A nanobody against a nuclear transport factor 2 family protein

The site on this nuclear transport factor 2 family protein posed a problem of mixed chemistry. A run of acidic residues lay among aromatic rings, aliphatic side chains and loop backbone, so a binder had to cover nonpolar surface while finding partners for any polar groups it took out of water.

Target sequence: MDVYSFWNDTLAQDAVKIRKYFHEDAYINWHDTNEHFILEEFIIANCEYPDKWNGKVEKVLEFGNLVITVTHVYAINKPLSFHVVSFISLKDDKIISIDEYWGEDDDVPQWRLDKHIGKPIK

Starting nanobody sequence: EVQLLESGGGEVQPGGSLRLSCAASGFPLELYILHWYRQAPGKQREWVSTIWRDDFLQYAESVKGRFTISRDNAKNTLYLQMSSLRAEDTAVYYCARINKKNPEQTVWGQGTLVTVKP

The predicted pose of the binder on its target:
Amino acid sequence: MDVYSFWNDTLAQDAVKIRKYFHEDAYINWHDTNEHFILEEFIIANCEYPDKWNGKVEKVLEFGNLVITVTHVYAINKPLSFHVVSFISLKDDKIISIDEYWGEDDDVPQWRLDKHIGKPIK
Amino acid sequence: EVQLLESGGGEVQPGGSLRLSCAASGFPLELYILHWYRQAPGKQREWVSTIWRDDFLQYAESVKGRFTISRDNAKNTLYLQMSSLRAEDTAVYYCARINKKNPEQTVWGQGTLVTVKP
């Protein structure tokens, strides 16, 4: 399974192409909001999500039938940006489950800036 | 004491260029996510561009390829280089430091007017 194509199709909100990556009884968990989706619920949540999106897969780790991706996802017309870690479990080269951990990119809280700790990663 | 002050606005012909500056005082701008917004007469303020802490540069589609956001940390100044200006770019341009979780910590500049002649 090509995770770069999967992410491109997911961000394009192409329901027809997205379904082809999944086993029909797959499930998807968004841990940041504590939401469990069956496939057709995930298709709605993703493909009817407001705004237009782009992104870049920054890391891919493969462990047999487990693929872990880190993806930078950002809005096309608003200053909104995320990094997401996705644990993708495969069966017969189709996705049987995804566990995702979304984090919104944001400023450092002032109390940490006041302590003069931490530097930008890049 | 935290302030943002824009400058560099003015009148320009279509196809022209301007460089807007936003001088920050009271904080080191390199530690923050910084934005440009604009507001045309009778319209809502709209997002133009963002420079993220990791120097990822983000642009609204209406300005992508024509505008460049940058900063000079030594001068504590944010810039917007505008090229290929069009009549629809006429607006008051604002720089901002936005805090989504604590909106009272959001800082806006006073704005600088850019007028692209018809």
């Amino acid at each position: 399974m090509d995770v770069y194509s999967f992410w491109n199709d997911t961000l394009a909100q192409d329901a027809v192409k997205i379904r082809k990556y999944f086993h029909e009884d797959a499930y998807i968990n968004w841990h940041d909001t504590n939401e469990h989706f069956i496939l057709e619920e995930f298709i709605i949540a993703n493909c009817e999500y407001p705004d237009k999106w782009n992104g870049k897969v920054e890391k891919v780790l493969e462990f047999g039938n487990l693929v872990i991706t880190v993806t930078h996802v950002y809005a096309i017309n608003k200053p909104l940006s995320f990094h997401v870690v996705s644990f993708i479990s495969l069966k017969d080269d189709k996705i049987i489950s995804i566990d995702e951990y979304w984090g919104e990119d944001d400023d450092v809280p002032q109390w940490r800036l006041d302590k003069h700790i931490g530097k930008p990663i890049k | 004491e935290v302030q943002l002050l824009e400058s560099g606005g003015g009148e320009v012909q279509p196809g022209g260029s301007l460089r807007l500056s936003c001088a920050a005082s009271g904080f080191p701008l390199e530690l923050y996510i910084l934005h440009w917004y604009r507001q045309a007469p009778g319209k809502q303020r709209e997002w133009v561009s963002t420079i993220w802490r990791d120097d990822f540069l983000q642009y609204a589609e209406s300005v992508k390829g024509r505008f460049t956001i940058s900063r000079d940390n030594a001068k504590n100044t944010l810039y917007l280089q505008m090229s290929s200006l069009r009549a629809e770019d006429t607006a008051v341009y604002y720089c901002a430091r936005i805090n989504k979780k604590n909106p009272e910590q959001t800082v806006w500049g006073q704005g600088t007017l850019v007028t692209v002649k018809p």

All structures and binding changes were computed rather than measured, with each variant judged by how a structure predictor rated its interface. Each was made from and compared with the parent sequence, the best design up to that point. Residues are numbered sequentially along each chain, not by an antibody scheme.

1. The first swap was tyrosine 32 to isoleucine, in the binder's CDR1. The tyrosine had hydrogen-bonded to the target's Gln110 and rested against Leu113. Predicted affinity rose, and this variant became the parent sequence. Ile32 lay against target Asp107, while the binder's Arg97 gained a salt bridge to Asp107 and hydrogen bonds to Gln110 and the Val108 backbone. The smaller side chain may have let the arginine approach, outweighing the loss of a salt bridge between binder Asp54 and target Lys122.

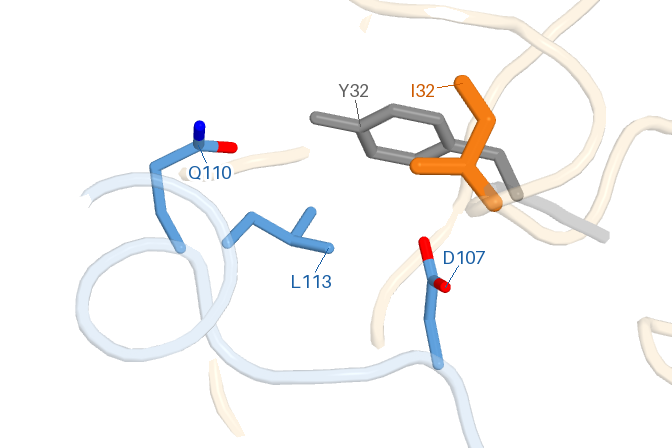
Tyrosine 32 to isoleucine, with the old side chain in gray, the new one in orange, and target Asp107, Gln110 and Leu113 in blue. Here and below, any dashes link polar atoms that lie close in one sampled model; some don't hold up in repeat predictions, and the text doesn't count them.

2. In CDR2, the swap of glutamine 58 to phenylalanine replaced an amide that had hydrogen-bonded to the target backbone at Ala75 and Lys78. The calculation strongly disfavored it. No reliable binding geometry emerged, so new contacts could not be assigned. A phenyl ring cannot make those hydrogen bonds, which was a plausible cause.

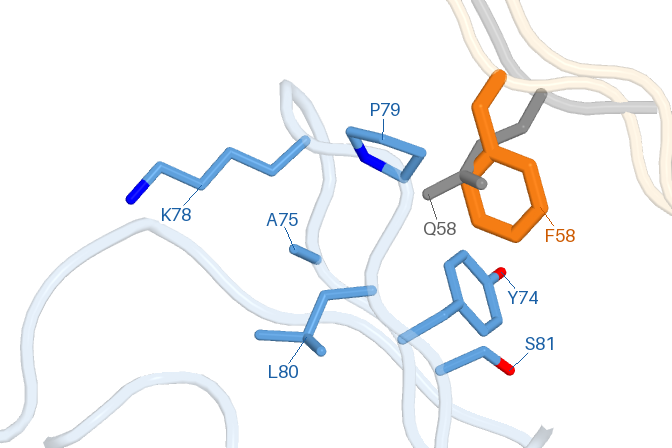
Glutamine 58 to phenylalanine, with target Tyr74, Ala75, Lys78 and Pro79.

3. This variant combined isoleucine 33 to leucine in CDR1 with phenylalanine 56 to lysine in CDR2. Ile33 had touched target Asp106 and Asp107, bonding to the latter through its backbone, and Phe56 had lain against His72 and Tyr74. Predicted affinity was far lower. The model could not place the binder with confidence. Losing the aromatic contact may have mattered, but the effects of the swaps could not be separated.

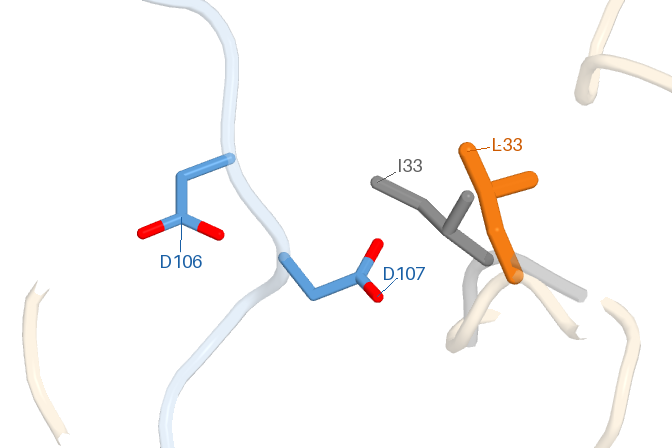
Isoleucine 33 to leucine, with target Asp106 and Asp107.

4. The swap of tryptophan 52 to isoleucine altered a CDR2 residue that had covered target Pro79, Ser81 and Asp105. Predicted affinity fell sharply. Ile52 only grazed Ser81, and new CDR1 contacts with target Gln110, Leu113 and Pro120 did not compensate. A short, branched side chain probably could not span the surface reached by the indole.

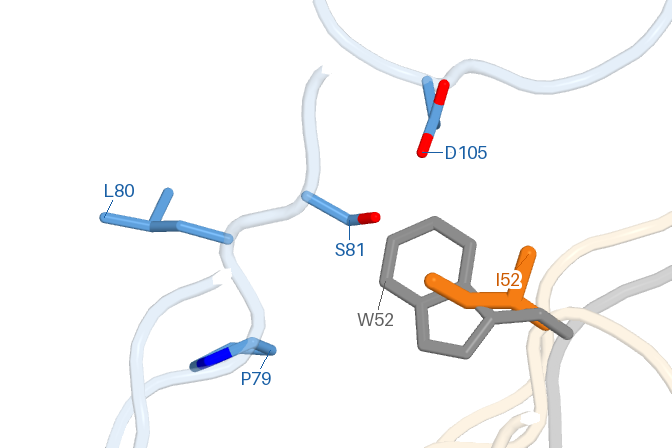
Tryptophan 52 to isoleucine, with target Pro79, Leu80, Ser81 and Asp105.

5. Two CDR1 swaps came together, leucine 31 to phenylalanine and isoleucine 33 to asparagine. Leu31 had touched target Leu113 and Pro120, and Ile33 had sat against Asp106 and Asp107. The pair was predicted to be beneficial, and both were carried forward. Phe31 contacted target Val108, Leu113, Gly118, Lys119 and Pro120, and made a main-chain hydrogen bond with Val108. Asn33 kept the backbone bond to Asp107 and added side-chain hydrogen bonds to Asp107 and the Asp105 backbone. A larger ring seemed to suit the nonpolar patch, and an amide the acidic loop, although neither swap could be credited alone.

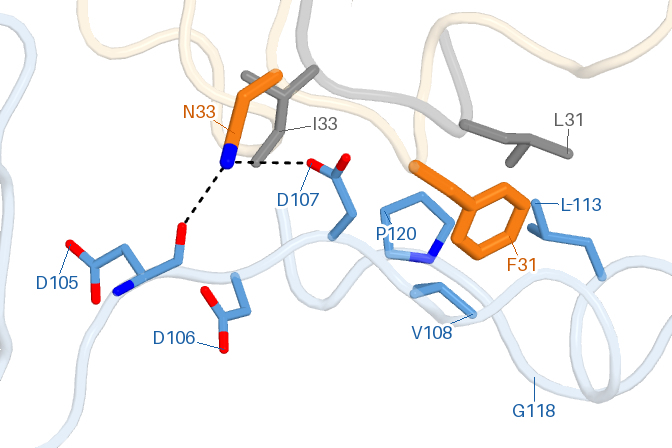
Leucine 31 to phenylalanine and isoleucine 33 to asparagine, with target Asp105 through Val108, Leu113, Gly118 and Pro120.

6. Changing phenylalanine 56 to isoleucine removed the CDR2 ring that had met target His72 and Tyr74. This was predicted to be strongly deleterious. Ile56 still reached His72 but no longer Tyr74, suggesting that the position depended on the shape and reach of the phenyl group as well as its hydrophobicity.

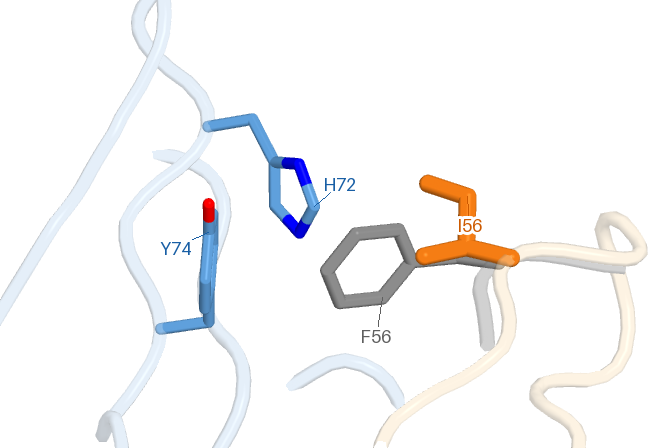
Phenylalanine 56 to isoleucine, with target His72 and Tyr74.

7. In CDR3, isoleucine 98 to aspartate changed a residue that had only brushed target Asp107. Predicted affinity was lower. The new carboxylate sat near that of Asp107, and the binder's Lys101 lost its salt bridge to target Asp106. Repulsion from the acidic loop was the likely cause, since charge acts even where there is little direct contact.

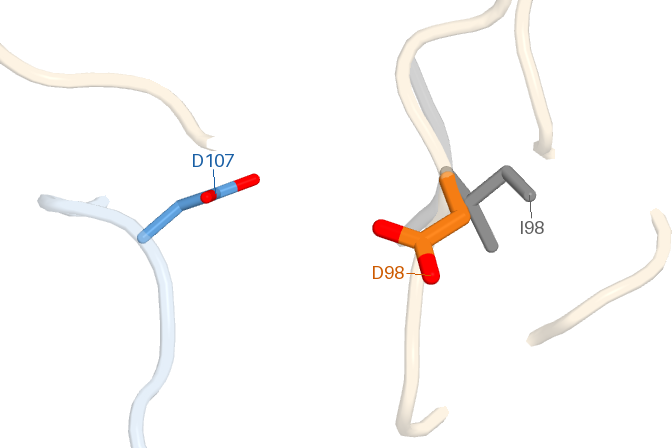
Isoleucine 98 to aspartate, with target Asp107.

8. The swap of glutamine 58 to histidine again replaced the CDR2 amide bonded to the backbone of target Ala75 and Lys78. It was favored by the calculation, and His58 entered the parent sequence. The imidazole preserved those hydrogen bonds and also leaned against target Tyr74. Histidine apparently offered a ring for packing together with the polar atoms that phenylalanine had lacked.

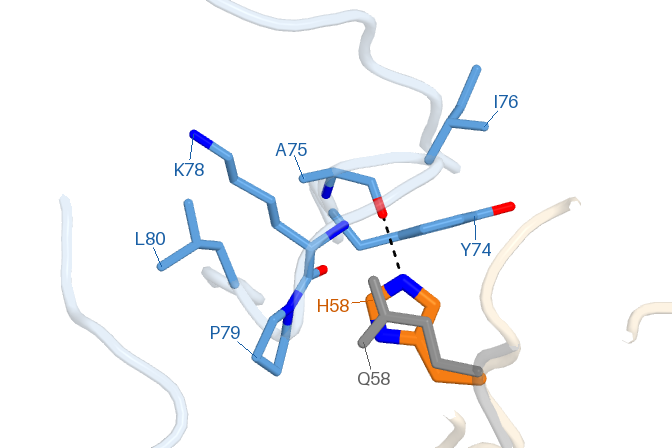
Glutamine 58 to histidine, with target Tyr74, Ala75, Lys78 and Pro79.

9. Asparagine 33 to tryptophan in CDR1 was paired with arginine 53 to histidine in CDR2. Asn33 had hydrogen-bonded to target Asp105 and Asp107, while Arg53 had formed a salt bridge with Asp105 and bonded to the Asp106 backbone. Predicted affinity fell steeply. Trp33 spread over target Pro79 and the aspartates, keeping only its backbone hydrogen bond, and His53 touched Lys122 instead of the acidic loop. The binder's Trp52 lost contact with Pro79, Leu80 and Ser81. Both crowding by the new indole and the loss of polar pairing could have contributed.

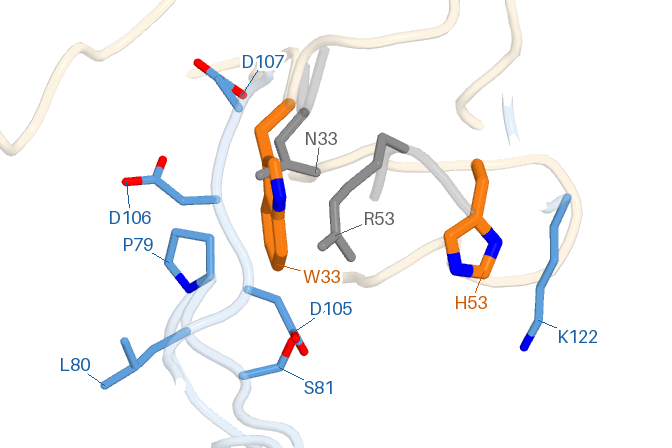
Asparagine 33 to tryptophan and arginine 53 to histidine, with target Pro79 through Ser81, Asp105 through Asp107, and Lys122.

10. The next variant carried isoleucine 32 to tyrosine and histidine 58 to asparagine. Ile32 had touched target Asp107 and Leu113, and His58 had engaged Tyr74, Ala75 and Lys78. The combination was heavily disfavored by the calculation. Tyr32 regained its hydrogen bond to Gln110, but Asn58 scarcely reached the histidine's partners. Asparagine was probably too short, though the tyrosine, which isoleucine had earlier improved upon, may have shared the cost.

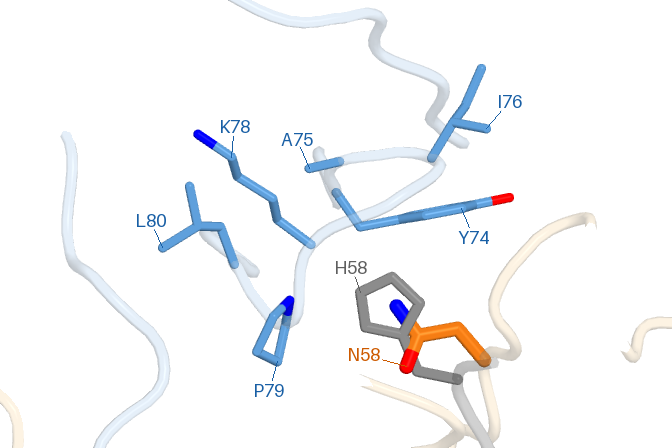
Histidine 58 to asparagine, with target Tyr74, Ala75 and Lys78.

11. Aspartate 54 to glutamate lengthened a CDR2 side chain that had made only marginal contact with target His83 and Lys122. The swap was predicted to be deleterious. Glu54 settled against Lys122, while the neighboring binder residue Arg53 lost its packing against target Asp106. Other polar contacts were gained, however, so the contacts gave no clear explanation.

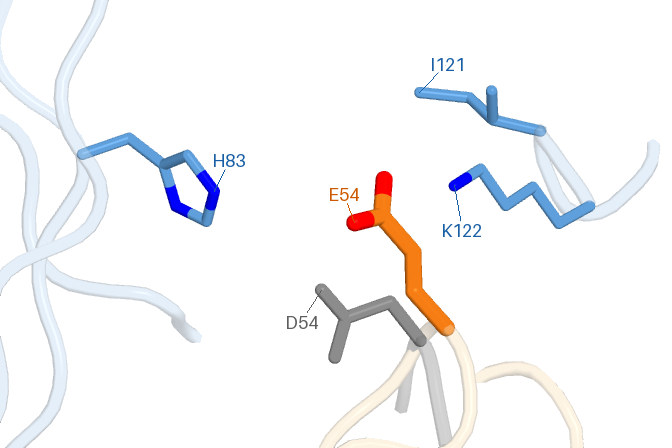
Aspartate 54 to glutamate, with target His83, Ile121 and Lys122.

12. Phenylalanine 31 to tryptophan enlarged the CDR1 ring lying among target Val108, Leu113, Gly118, Lys119 and Pro120. Predicted affinity was essentially unchanged, and the parent sequence was retained. Trp31 covered the same residues, without the main-chain bond to Val108. The patch seemed to accommodate a larger aromatic group without rewarding it.

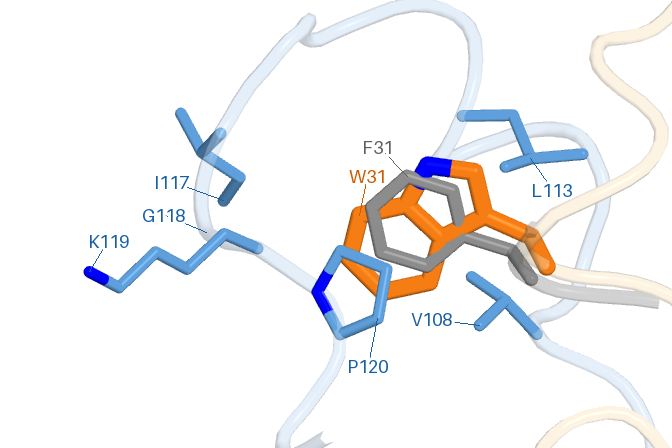
Phenylalanine 31 to tryptophan, with target Val108, Leu113 and Ile117 through Pro120.

13. Phenylalanine 56 to tryptophan in CDR2 accompanied arginine 97 to glutamine in CDR3. Phe56 had contacted target His72 and Tyr74, and Arg97 had hydrogen-bonded to Gln110. Predicted affinity was much lower. Trp56 kept the same partners, but Gln97 lost the bond and only skirted target Asp107, and the binder's Arg53 lost its salt bridge to Asp105. The cause may have been less positive charge near the acidic loop, extra bulk at position 56, or both.

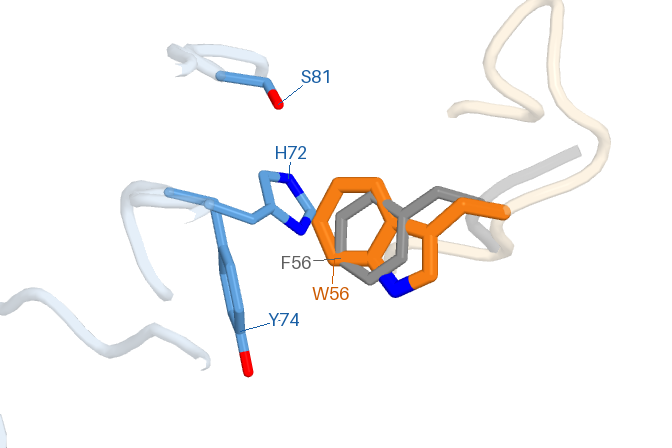
Phenylalanine 56 to tryptophan, with target His72, Tyr74 and Ser81.

14. Phenylalanine 31 to aspartate replaced the ring that had reached from target Val108 and Leu113 to Pro120. The calculation disfavored this variant. Asp31 touched only Leu113, and the binder's Pro28, Glu30 and Ile32 also lost contacts. A small, charged group was presumably a poor match for this largely nonpolar surface, despite new hydrogen bonds elsewhere.

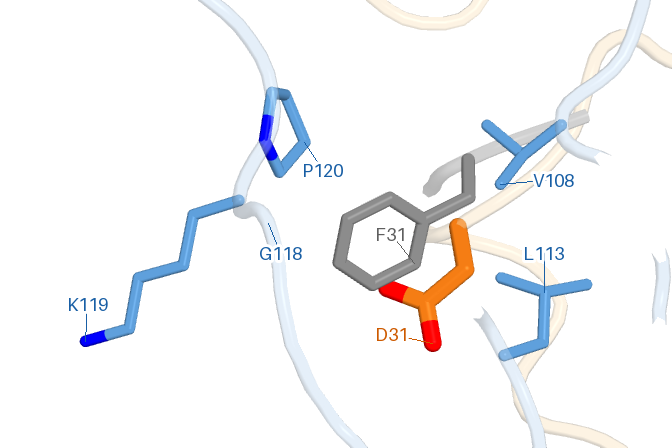
Phenylalanine 31 to aspartate, with target Val108, Leu113 and Gly118 through Pro120.

15. Phenylalanine 31 to glutamine was combined with histidine 58 to phenylalanine. Phe31 had occupied the target patch around Leu113, and His58 had met Tyr74 and bonded to the Ala75 and Lys78 backbone. A large fall in predicted affinity followed. Gln31 retained only Leu113 and Pro120. Phe58 lay against Tyr74, Lys78 and Pro79 without hydrogen bonds, and the binder's Trp52 lost contact with Pro79 and Leu80. Both swaps resembled earlier disfavored ones, so both may have contributed.

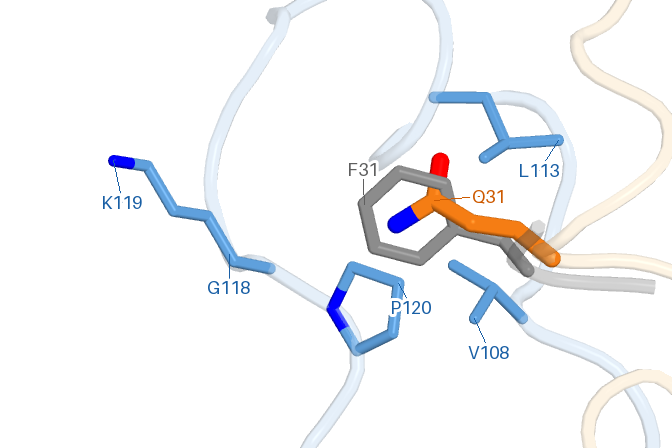
Phenylalanine 31 to glutamine, with target Val108, Leu113 and Gly118 through Pro120.

16. Asparagine 33 to serine came with isoleucine 98 to valine. Asn33 had bonded to target Asp107 and the Asp105 backbone, while Ile98 had hardly met Asp107. The pair was predicted to be neutral and was not carried forward. Ser33 kept the bonds to Asp107, and Val98 stayed peripheral. The binder's Lys100 now bonded to the Asp105 backbone and formed a salt bridge with target Glu104, perhaps making up for the shorter side chain at position 33.

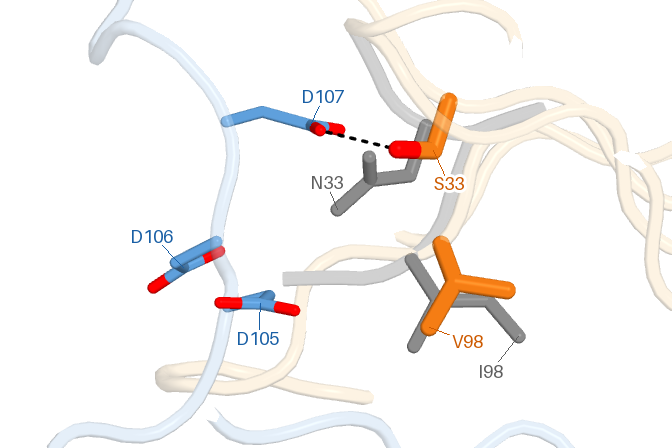
Asparagine 33 to serine and isoleucine 98 to valine, with target Asp105, Asp106 and Asp107.

17. Isoleucine 32 to tyrosine and asparagine 33 to isoleucine restored two starting CDR1 residues. Ile32 had rested on target Asp107 and Leu113, and Asn33 had hydrogen-bonded to the acidic loop. Predicted affinity fell. Tyr32 bonded to target Gln110, but Ile33 could make no side-chain hydrogen bonds, and the binder's Pro28 and Glu30 lost their contacts. This suggested that the earlier CDR1 gains had not come from Phe31 alone.

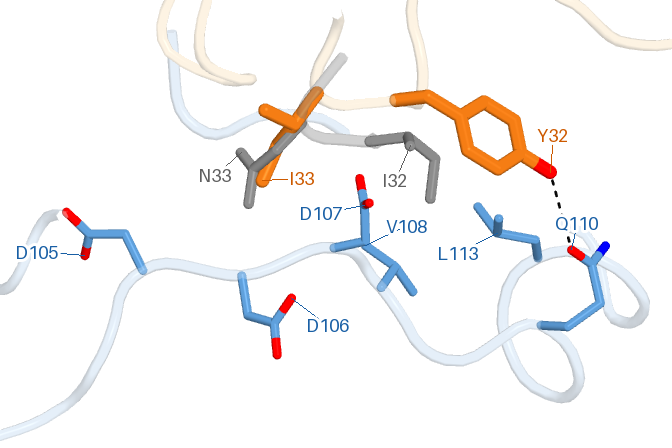
Isoleucine 32 to tyrosine and asparagine 33 to isoleucine, with target Asp105 through Val108, Gln110 and Leu113.

The best design overall was variant 8, which carried leucine 31 to phenylalanine, tyrosine 32 to isoleucine, isoleucine 33 to asparagine and glutamine 58 to histidine. Its predicted affinity was far higher than that of the starting nanobody, and its interface was modelled with confidence.

Final sequence: EVQLLESGGGEVQPGGSLRLSCAASGFPLEFINLHWYRQAPGKQREWVSTIWRDDFLHYAESVKGRFTISRDNAKNTLYLQMSSLRAEDTAVYYCARINKKNPEQTVWGQGTLVTVKP

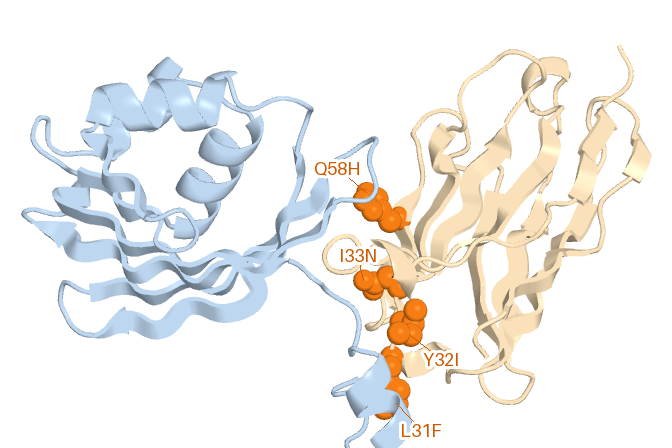
The whole final complex, with the target in pale blue, the binder in pale orange, and the side chains that differ from the start as orange spheres.

In the binder's CDR1, the predictions favored an aromatic residue at position 31, either phenylalanine or tryptophan, against target Val108, Leu113 and Pro120. They preferred isoleucine to tyrosine at 32. At 33 they pointed to a small hydrogen-bonding residue such as asparagine or serine facing target Asp107, although that position was only ever changed alongside another.

In CDR2, they favored tryptophan at 52 across target Pro79 through Ser81, phenylalanine at 56 against His72 and Tyr74, and histidine at 58, where it could both touch Tyr74 and bond to the target backbone. The binder's Arg53, Arg97 and Lys101 supplied polar partners in and near the acidic loop, and framework Trp47 and Glu61 contacted target Ile76 through Pro79, but none of these was tested alone. The predictions argued against aspartate at 31 or 98, glutamate at 54, isoleucine in place of the rings at 52 or 56, and side chains at 58 that gave up the hydrogen bonds to the target backbone.